The starting design was an antibody Fv modelled against the helices of fumarase D from Budviciaceae. All structures and binding effects described here were computed, and none was measured.

Target sequence: MASAKEAIQQIIGEMVVKLCDKNLPIDRQSIIEKLLRVISKEAEGSERSRIATMALESLNRAEAKV

Starting design: VH: QVQLVQSGAEVKKPGASVKVSCKASGYSFTDYVLGWFRQAPGQGLEWIGDIALFLGQTNYNEIFKGKATMTADTSTNTAYMELSSLRSEDTAVYYCSRLPAPRGFAYWGQGTLVTVSS VL: DIQMTQRPDSLSASVGDRVTMSCKSSQSIYYGPLYNNLLTWYQQKPGQPPKLLIYWTDKRASGVPDRFSGSGSGTDFTFTISSLQPEDIATYYCQNRHGNVFTFGQGTKVEIK

Here is the predicted structure of the unmutated complex.
């Protein structure tokens, strides 16, 4: 099973690819919106929801350094 | 079922320190953020800080930096929050809560009353 | 830092009344047009931890009765109890998250006449 960091990197990469496929801007906000969409569609506690939530937290905590 | 069980009430004198525990069960302890909050008598809720074990990070409200210290023991699934140099205005109920990001906080500990009196 | 201001500080109403309270943020909430208002409403009864009622401005948490609703956008948010019940006596808090900073409103206390 992938480490937490690897899982976070993978789902963020998925969001970037989805943005590219849609010709949408790629930035922190657009990635967060894609992660929130994943969370809203998944059952609470599912593996994918958990990974998306961890990725979201990673992005939020990086913003705190601005 | 997700459960957060906190340690019992504490009475302390000014200048002492207190360590509140929060034992988690029913979920993958290291995969979620655990937050700490307080509520003084008759007052609203105040965020103290949180710990994200999956990132090895802690984050503190600026007003609690140097005052609060948050740690965790993954072998017992228990989080700790220690307050130093207690003053009477630190009298409050202290809560831990699991932080699912956009769905809000659905899971809270029962609260730990800390009373600081001379 | 974002400040959250609730109005009124307290209110008193009869069973069956429609109750409305507001929450205003000092800045627009951050998370884009689809989910830009990650505003949360909690109910808290004396001696109990907060209970989540509404997340993302207008979504009811599982098991929350239909009489509770939220609305709003940008900086102005509203929480409504369509028909006040005796068990709804509590203090209600709005809560915002910006980055990894959490900010609560000061609360609106609801009492029965």
């Amino acid at each position: 099973m992938a480490s937490a960091k690897e899982a976070i990197q993978q789902i963020i990469g998925e969001m970037v690819v989805k943005l590219c496929d849609k010709n949408l801007p790629i930035d922190r906000q657009s990635i967060i919106e894609k992660l929130l969409r994943v969370i809203s569609k998944e059952a609470e506690g599912s593996e994918r929801s958990r990974i998306a939530t961890m990725a979201l937290e990673s992005l939020n905590r990086a913003e705190a350094k601005v | 079922q997700v459960q957060l069980v906190q340690s019992g009430a504490e009475v302390k004198k000014p200048g002492a320190s207190v360590k509140v525990s929060c034992k988690a069960s029913g979920y993958s302890f290291t995969d979620y953020v655990l937050g700490w909050f307080r509520q003084a008598p008759g007052q609203g809720l105040e965020w103290i800080g949180d710990i994200a074990l999956f990132l090895g990070q802690t984050n503190y409200n600026e007003i609690f930096k140097g005052k609060a210290t948050m740690t965790a023991d993954t072998s017992t699934n228990t989080a700790y929050m220690e307050l130093s140099s207690l003053r009477s205005e630190d009298t409050a109920v202290y809560y831990c809560s699991r932080l699912p990001a956009p769905r809000g906080f659905a899971y809270w500990g029962q609260g730990t009353l800390v009373t600081v009196s001379s | 830092d974002i400040q959250m201001t609730q109005r009124p500080d307290s209110l008193s109403a009869s069973v069956g009344d429609r109750v409305t309270m507001s929450c205003k943020s000092s800045q627009s909430i951050y998370y884009g047009p689809l989910y830009n208002n990650l505003l949360t409403w909690y109910q808290q009864k004396p001696g109990q931890p907060p209970k989540l009622l509404i997340y993302w401005t207008d979504k009811r948490a599982s098991g929350v009765p239909d009489r509770f609703s939220g609305s709003g956008s940008g900086t102005d948010f509203t929480f409504t109890i369509s028909s006040l019940q005796p068990e709804d006596i509590a203090t209600y808090y709005c809560q915002n998250r910006h980055g990894n900073v959490f900010t609560f409103g000061q609360g609106t206390k609801v009492e029965i006449k």

Binder residues carry H: or L: for the heavy or light chain, target residues have no prefix, and numbering is sequential along each chain. Salt bridges joined H:D31 to R50, H:D50 to R61, H:R98 to E44 and L:R97 to E57. H:F54 lay against M54 and E57, while L:Y31, L:Y35, L:L38 and L:W56 gathered around L36. Each variant was built on the best design so far, called the template.

## Variant 1

H:D31E/H:P100N/L:P33S/L:L34D was predicted to strengthen binding and became the template. H:E31 kept the R50 salt bridge, H:N100 hydrogen-bonded to E44, and the L:S33 backbone bonded to E33. Replacing prolines, which cannot donate hydrogen bonds, may have outweighed placing L:D34 near the like-charged E33 and losing the bonds from H:R103 to E42 and H:Y107 to E44.

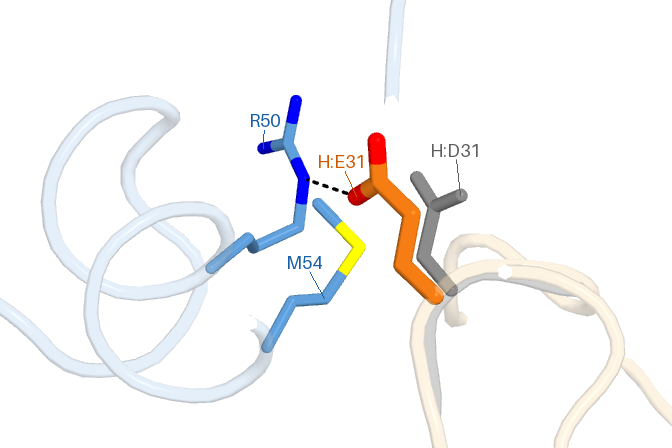
H:D31E beside R50 and M54, with the old side chain gray, the new one orange and target residues blue. Here and below, any dashes link polar atoms that lie close in one sampled model; the text follows the consensus of the predictions, so the two can differ.

## Variant 2

H:F54L/H:R98P/H:N100D/L:Y31F was expected to hurt binding severely. No reliable pose emerged, but removing the H:R98 salt bridge to E44 while making another of its partners, H:N100, acidic may have turned attraction into repulsion.

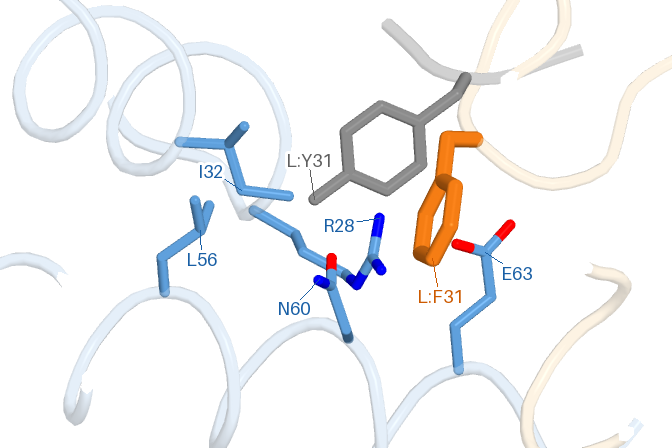
L:Y31F, overlaid on the template's pose, with R28, I32, L56, N60 and E63.

## Variant 3

With H:L55G/H:R98G, computed binding went down. The binder's placement was uncertain, although glycine could presumably replace neither the leucine against S58 nor the arginine paired with E44.

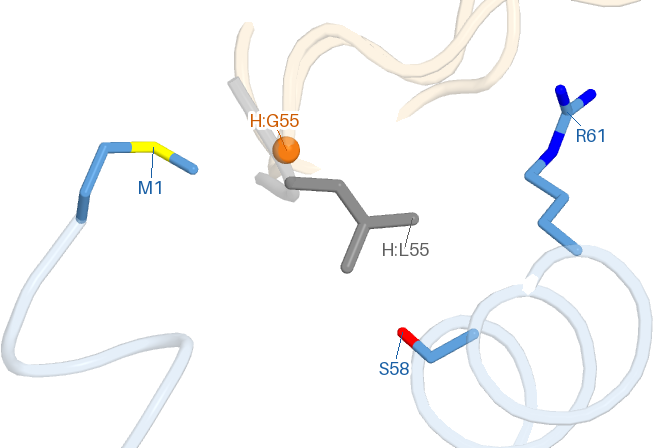
H:L55G with M1, S58 and R61.

## Variant 4

H:S28T/H:T58A/H:N100Q/L:Y35G left predicted binding about the same and was not kept. H:Q100 preserved the E44 hydrogen bond, and neither H:T28 nor H:A58 steadily engaged the target. The L:Y35 contact with L36 vanished, perhaps offset by new heavy-chain packing against R61 and E57.

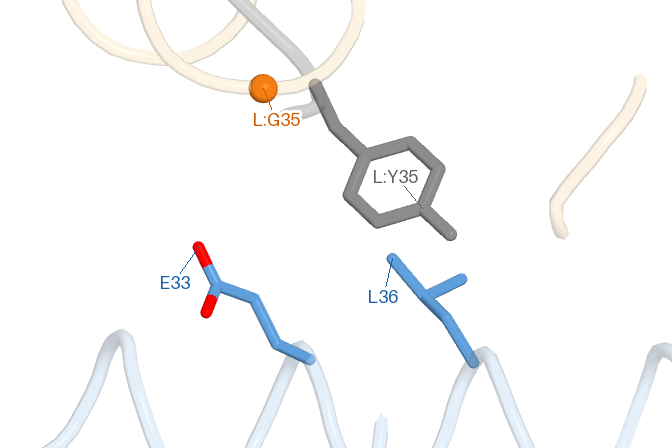
L:Y35G with E33 and L36.

## Variant 5

H:P102Y/L:Y35L made little difference to computed binding, so the template stayed. H:Y102 rested against L56 and E57, whereas proline had met I39 and L56. L:L35 did not retain the L36 contact, again suggesting that it was dispensable.

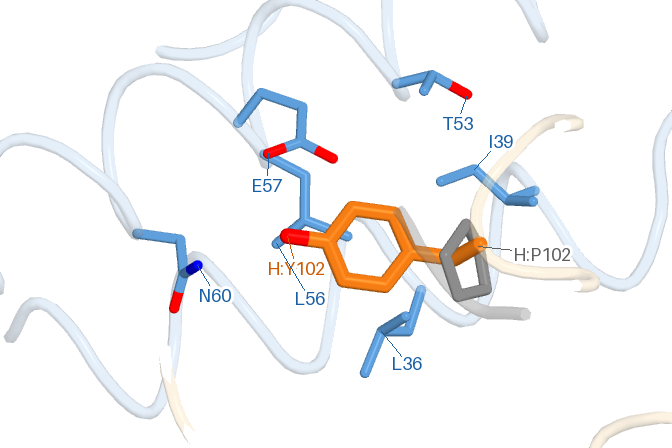
H:P102Y among L36, I39, T53, L56, E57 and N60.

## Variant 6

H:E31D/L:D34N/L:Y35G/L:D58S was expected neither to help nor to hurt, and was set aside. Aspartate paired with R50 as glutamate had, and L:S58 made no lasting contact. L:N34 removed the like charge near E33, while L:G35 gave up L36.

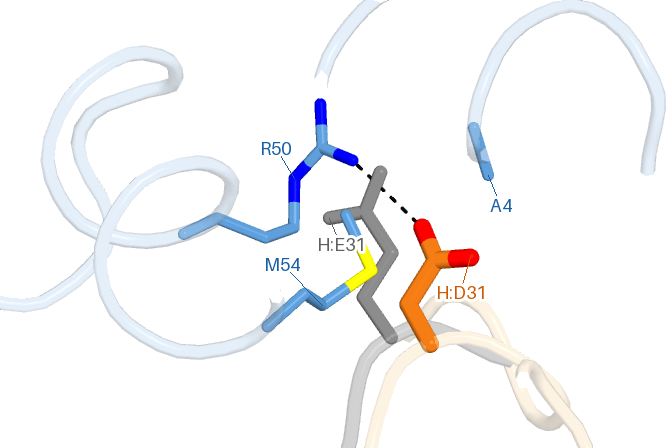
H:E31D with A4, R50 and M54.

## Variant 7

With H:Y32E/H:L55S/H:N59Y/L:Y35W, the modelled interface deteriorated sharply. The mutations replaced side chains lying against R50 and S58 and added bulk near R61 and L36. Without a dependable pose, lost packing could not be distinguished from crowding.

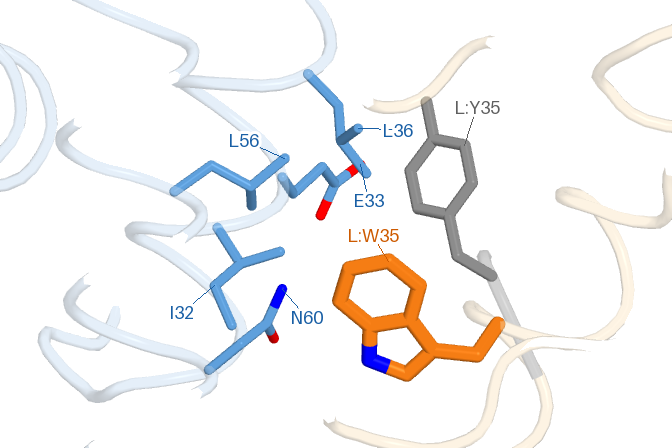
L:Y35W with I32, E33, L36, L56 and N60.

## Variant 8

H:F54I/H:Y107N/L:S33Y/L:G99L was predicted to weaken binding. H:I54 met A4 instead of M54 and E57, L:Y33 lost the backbone hydrogen bond to E33, and H:N100 released E44. Any of these losses could have contributed.

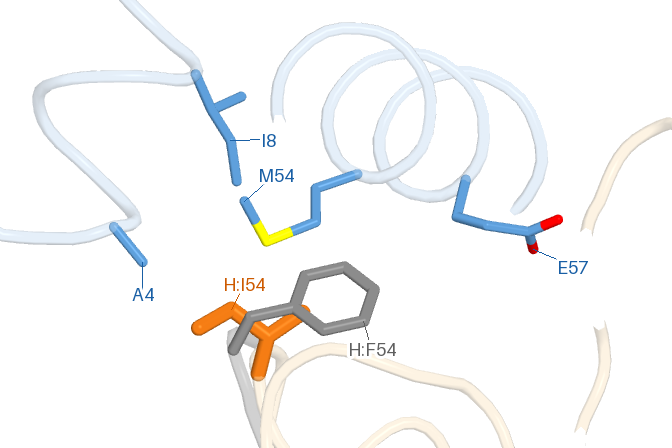
H:F54I with A4, I8, M54 and E57.

## Variant 9

H:F54A/L:N100R was less likely to bind, by the model. Alanine only grazed M1 and M54, and although H:V33 and H:L55 gained contact with M54, they may have been poor substitutes for the ring. L:R100 lost A64 and set a positive charge against R61.

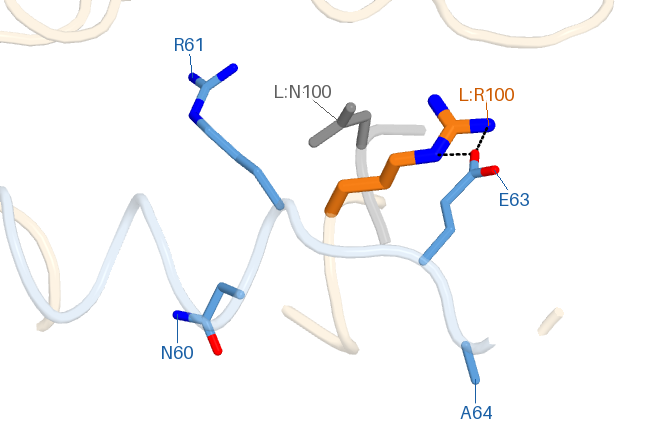
L:N100R with N60, R61, E63 and A64.

## Variant 10

H:A52Q/L:G32K lowered computed binding. Glutamine made fuller contact with R61, and lysine, like the glycine before it, only brushed Q29 and E33. The contacts did not explain the decline.

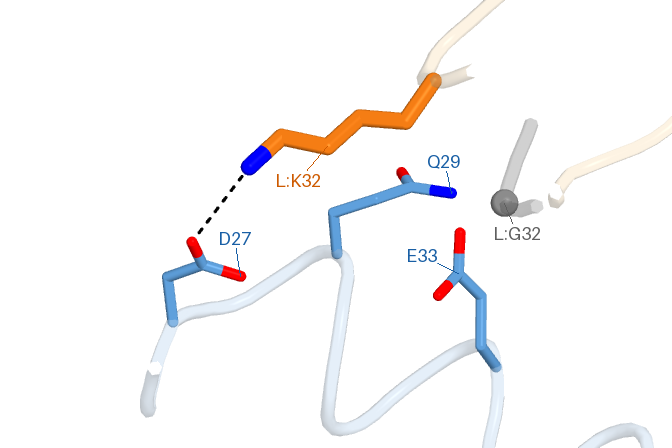
L:G32K with D27, Q29 and E33, the template overlaid on the variant's pose.

## Variant 11

H:P102G/L:D34S left predicted binding essentially level and was not adopted. Glycine surrendered most of the proline's packing against I39 and L56. In possible compensation, serine removed the acid near E33, H:R103 bonded to the I39 backbone and H:Y107 regained its bond to E44.

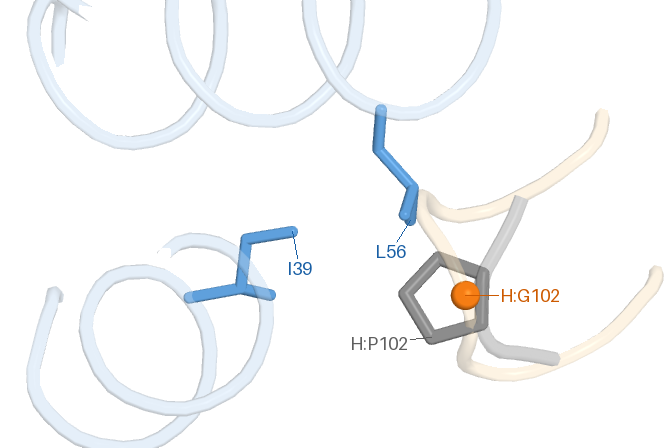
H:P102G with I39 and L56.

## Variant 12

H:F54E/H:L55N was predicted to weaken binding greatly. The complex could not be modelled with confidence, but polar residues probably suited the surface around M54 poorly, and the new glutamate may have been repelled by E57.

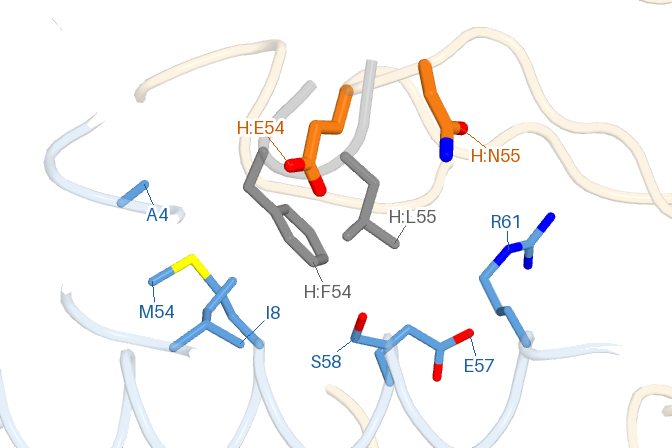
H:F54E/H:L55N with A4, I8, M54, E57, S58 and R61.

## Variant 13

H:F54Y/L:Y31N was expected to hurt binding. H:Y54 kept M54 but exchanged E57 for I8, while L:N31 lost both the packing against I32 and the hydrogen bond to N60. Either the added heavy-chain hydroxyl or the missing light-chain ring could have been responsible.

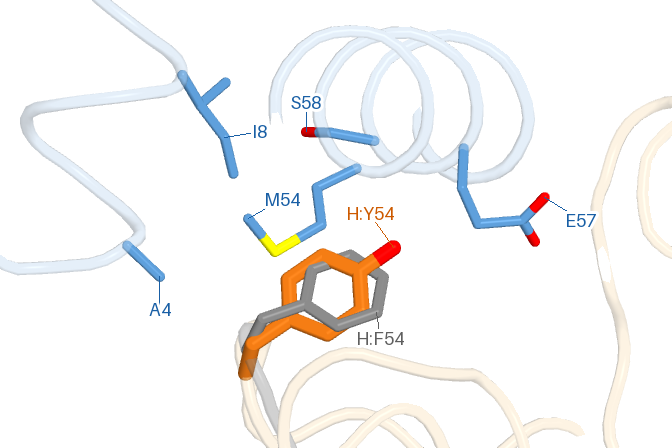
H:F54Y with A4, I8, M54, E57 and S58.

## Variant 14

With H:S28N/H:A101G, the modelled interface improved, and this variant became the template. Both positions touched the target only lightly, before and after. Elsewhere, H:R103 gained hydrogen bonds to the backbones of I39 and E42, and H:A52 settled against R61, although some packing against R50, L36 and A64 was lost. Glycine may have let CDR-H3 adjust, but its effect was not isolated.

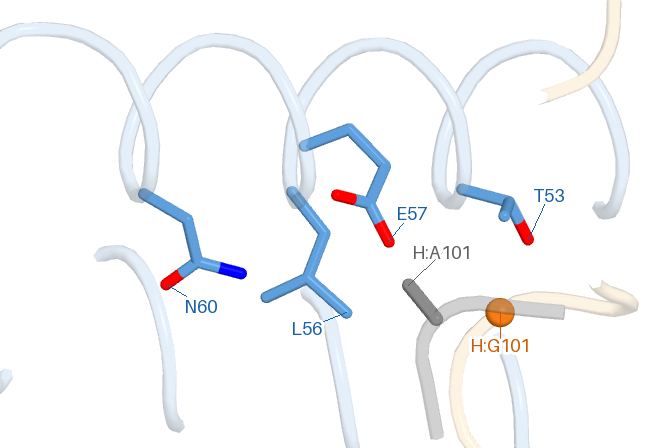
H:A101G with T53, L56, E57 and N60.

## Variant 15

H:E31R/L:R97L scarcely changed computed binding and was not carried forward. H:R31 formed a salt bridge with E47 in place of the one with R50, whereas L:L97 lost both the E57 bridge and the like-charge approach to R61. H:Y32 gained a hydrogen bond to R50 as H:R103 lost those to I39 and E42, so gains and losses may have cancelled.

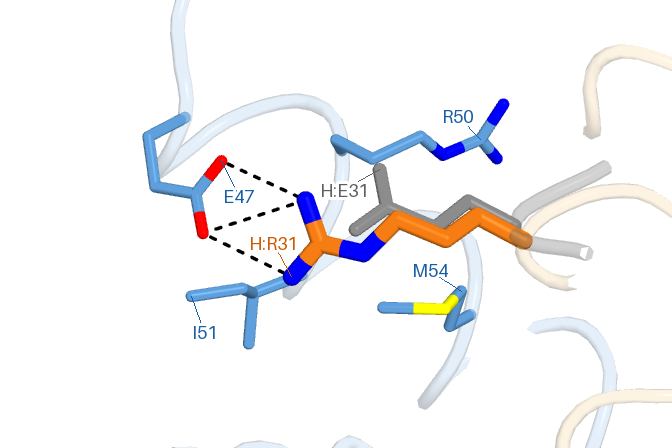
H:E31R with E47, R50, I51 and M54.

## Variant 16

H:D50P/H:R103P was far less likely to bind, by the model. No trustworthy pose was found. Prolines could not reproduce the salt bridge to R61 or the hydrogen bonds to I39 and E42, and may also have distorted the binder's backbone.

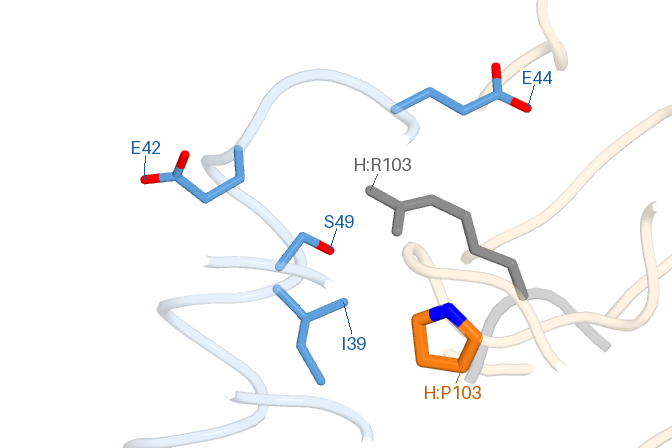
H:R103P with I39, E42, E44 and S49.

## Variant 17

With H:T58A/L:Y31F, computed binding went up, and both mutations were kept. L:F31 lost the tyrosine's hydrogen bond to N60 but stayed against L36, L56 and N60, a largely nonpolar patch that may suit phenylalanine. L:N36 gained a bond to E33 and H:V33 met R61, while H:N100 released E44. H:A58 made no stable contact, though an indirect contribution remained possible. The earlier decline with L:Y31F therefore probably reflected its companions in variant 2.

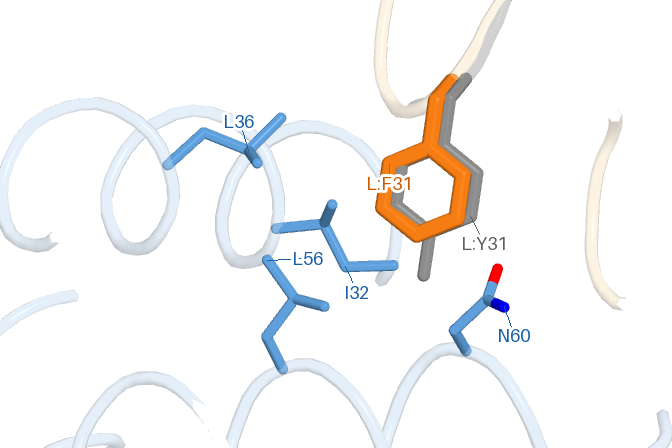
L:Y31F with I32, L36, L56 and N60.

## The final design

Variant 17 was the best design overall, with a confidently modelled interface and much stronger predicted binding than the start. It carried H:S28N/H:D31E/H:T58A/H:P100N/H:A101G/L:Y31F/L:P33S/L:L34D.

Final design: VH: QVQLVQSGAEVKKPGASVKVSCKASGYNFTEYVLGWFRQAPGQGLEWIGDIALFLGQANYNEIFKGKATMTADTSTNTAYMELSSLRSEDTAVYYCSRLNGPRGFAYWGQGTLVTVSS VL: DIQMTQRPDSLSASVGDRVTMSCKSSQSIYFGSDYNNLLTWYQQKPGQPPKLLIYWTDKRASGVPDRFSGSGSGTDFTFTISSLQPEDIATYYCQNRHGNVFTFGQGTKVEIK

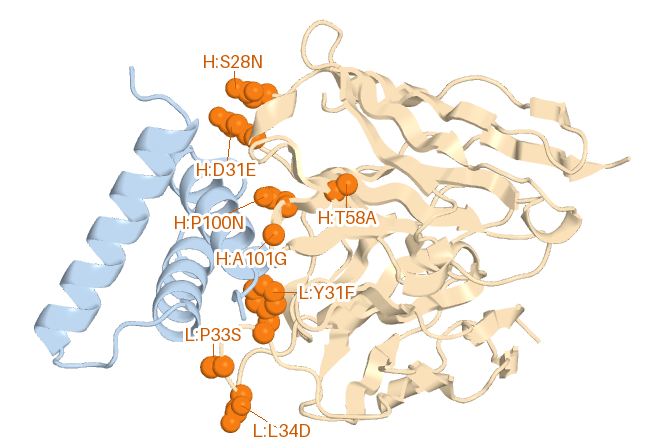
The final complex, with the target pale blue, the binder pale orange and side chains that differ from the start as orange spheres.

The predictions favored nonpolar packing in both chains: phenylalanine at H:54 against M54 and E57, leucine at H:55 against S58 and R61, and phenylalanine at L:31 against L36 and L56. Around these, the favored design paired H:D50 with R61, offered H:R103 to the backbones of I39 and E42, and met E33 with the neutral polar residues L:S33 and L:N36. H:31 tolerated either charge, H:102 accepted glycine or tyrosine, and the L:Y35 ring and L:R97 salt bridge appeared dispensable.

Because mutations always came in groups, these preferences remained inferences. Within that limit, the predictions argued against replacing H:F54 or H:R98, making H:55 small or polar, removing the ring at L:31, and introducing prolines where charged side chains had engaged the target.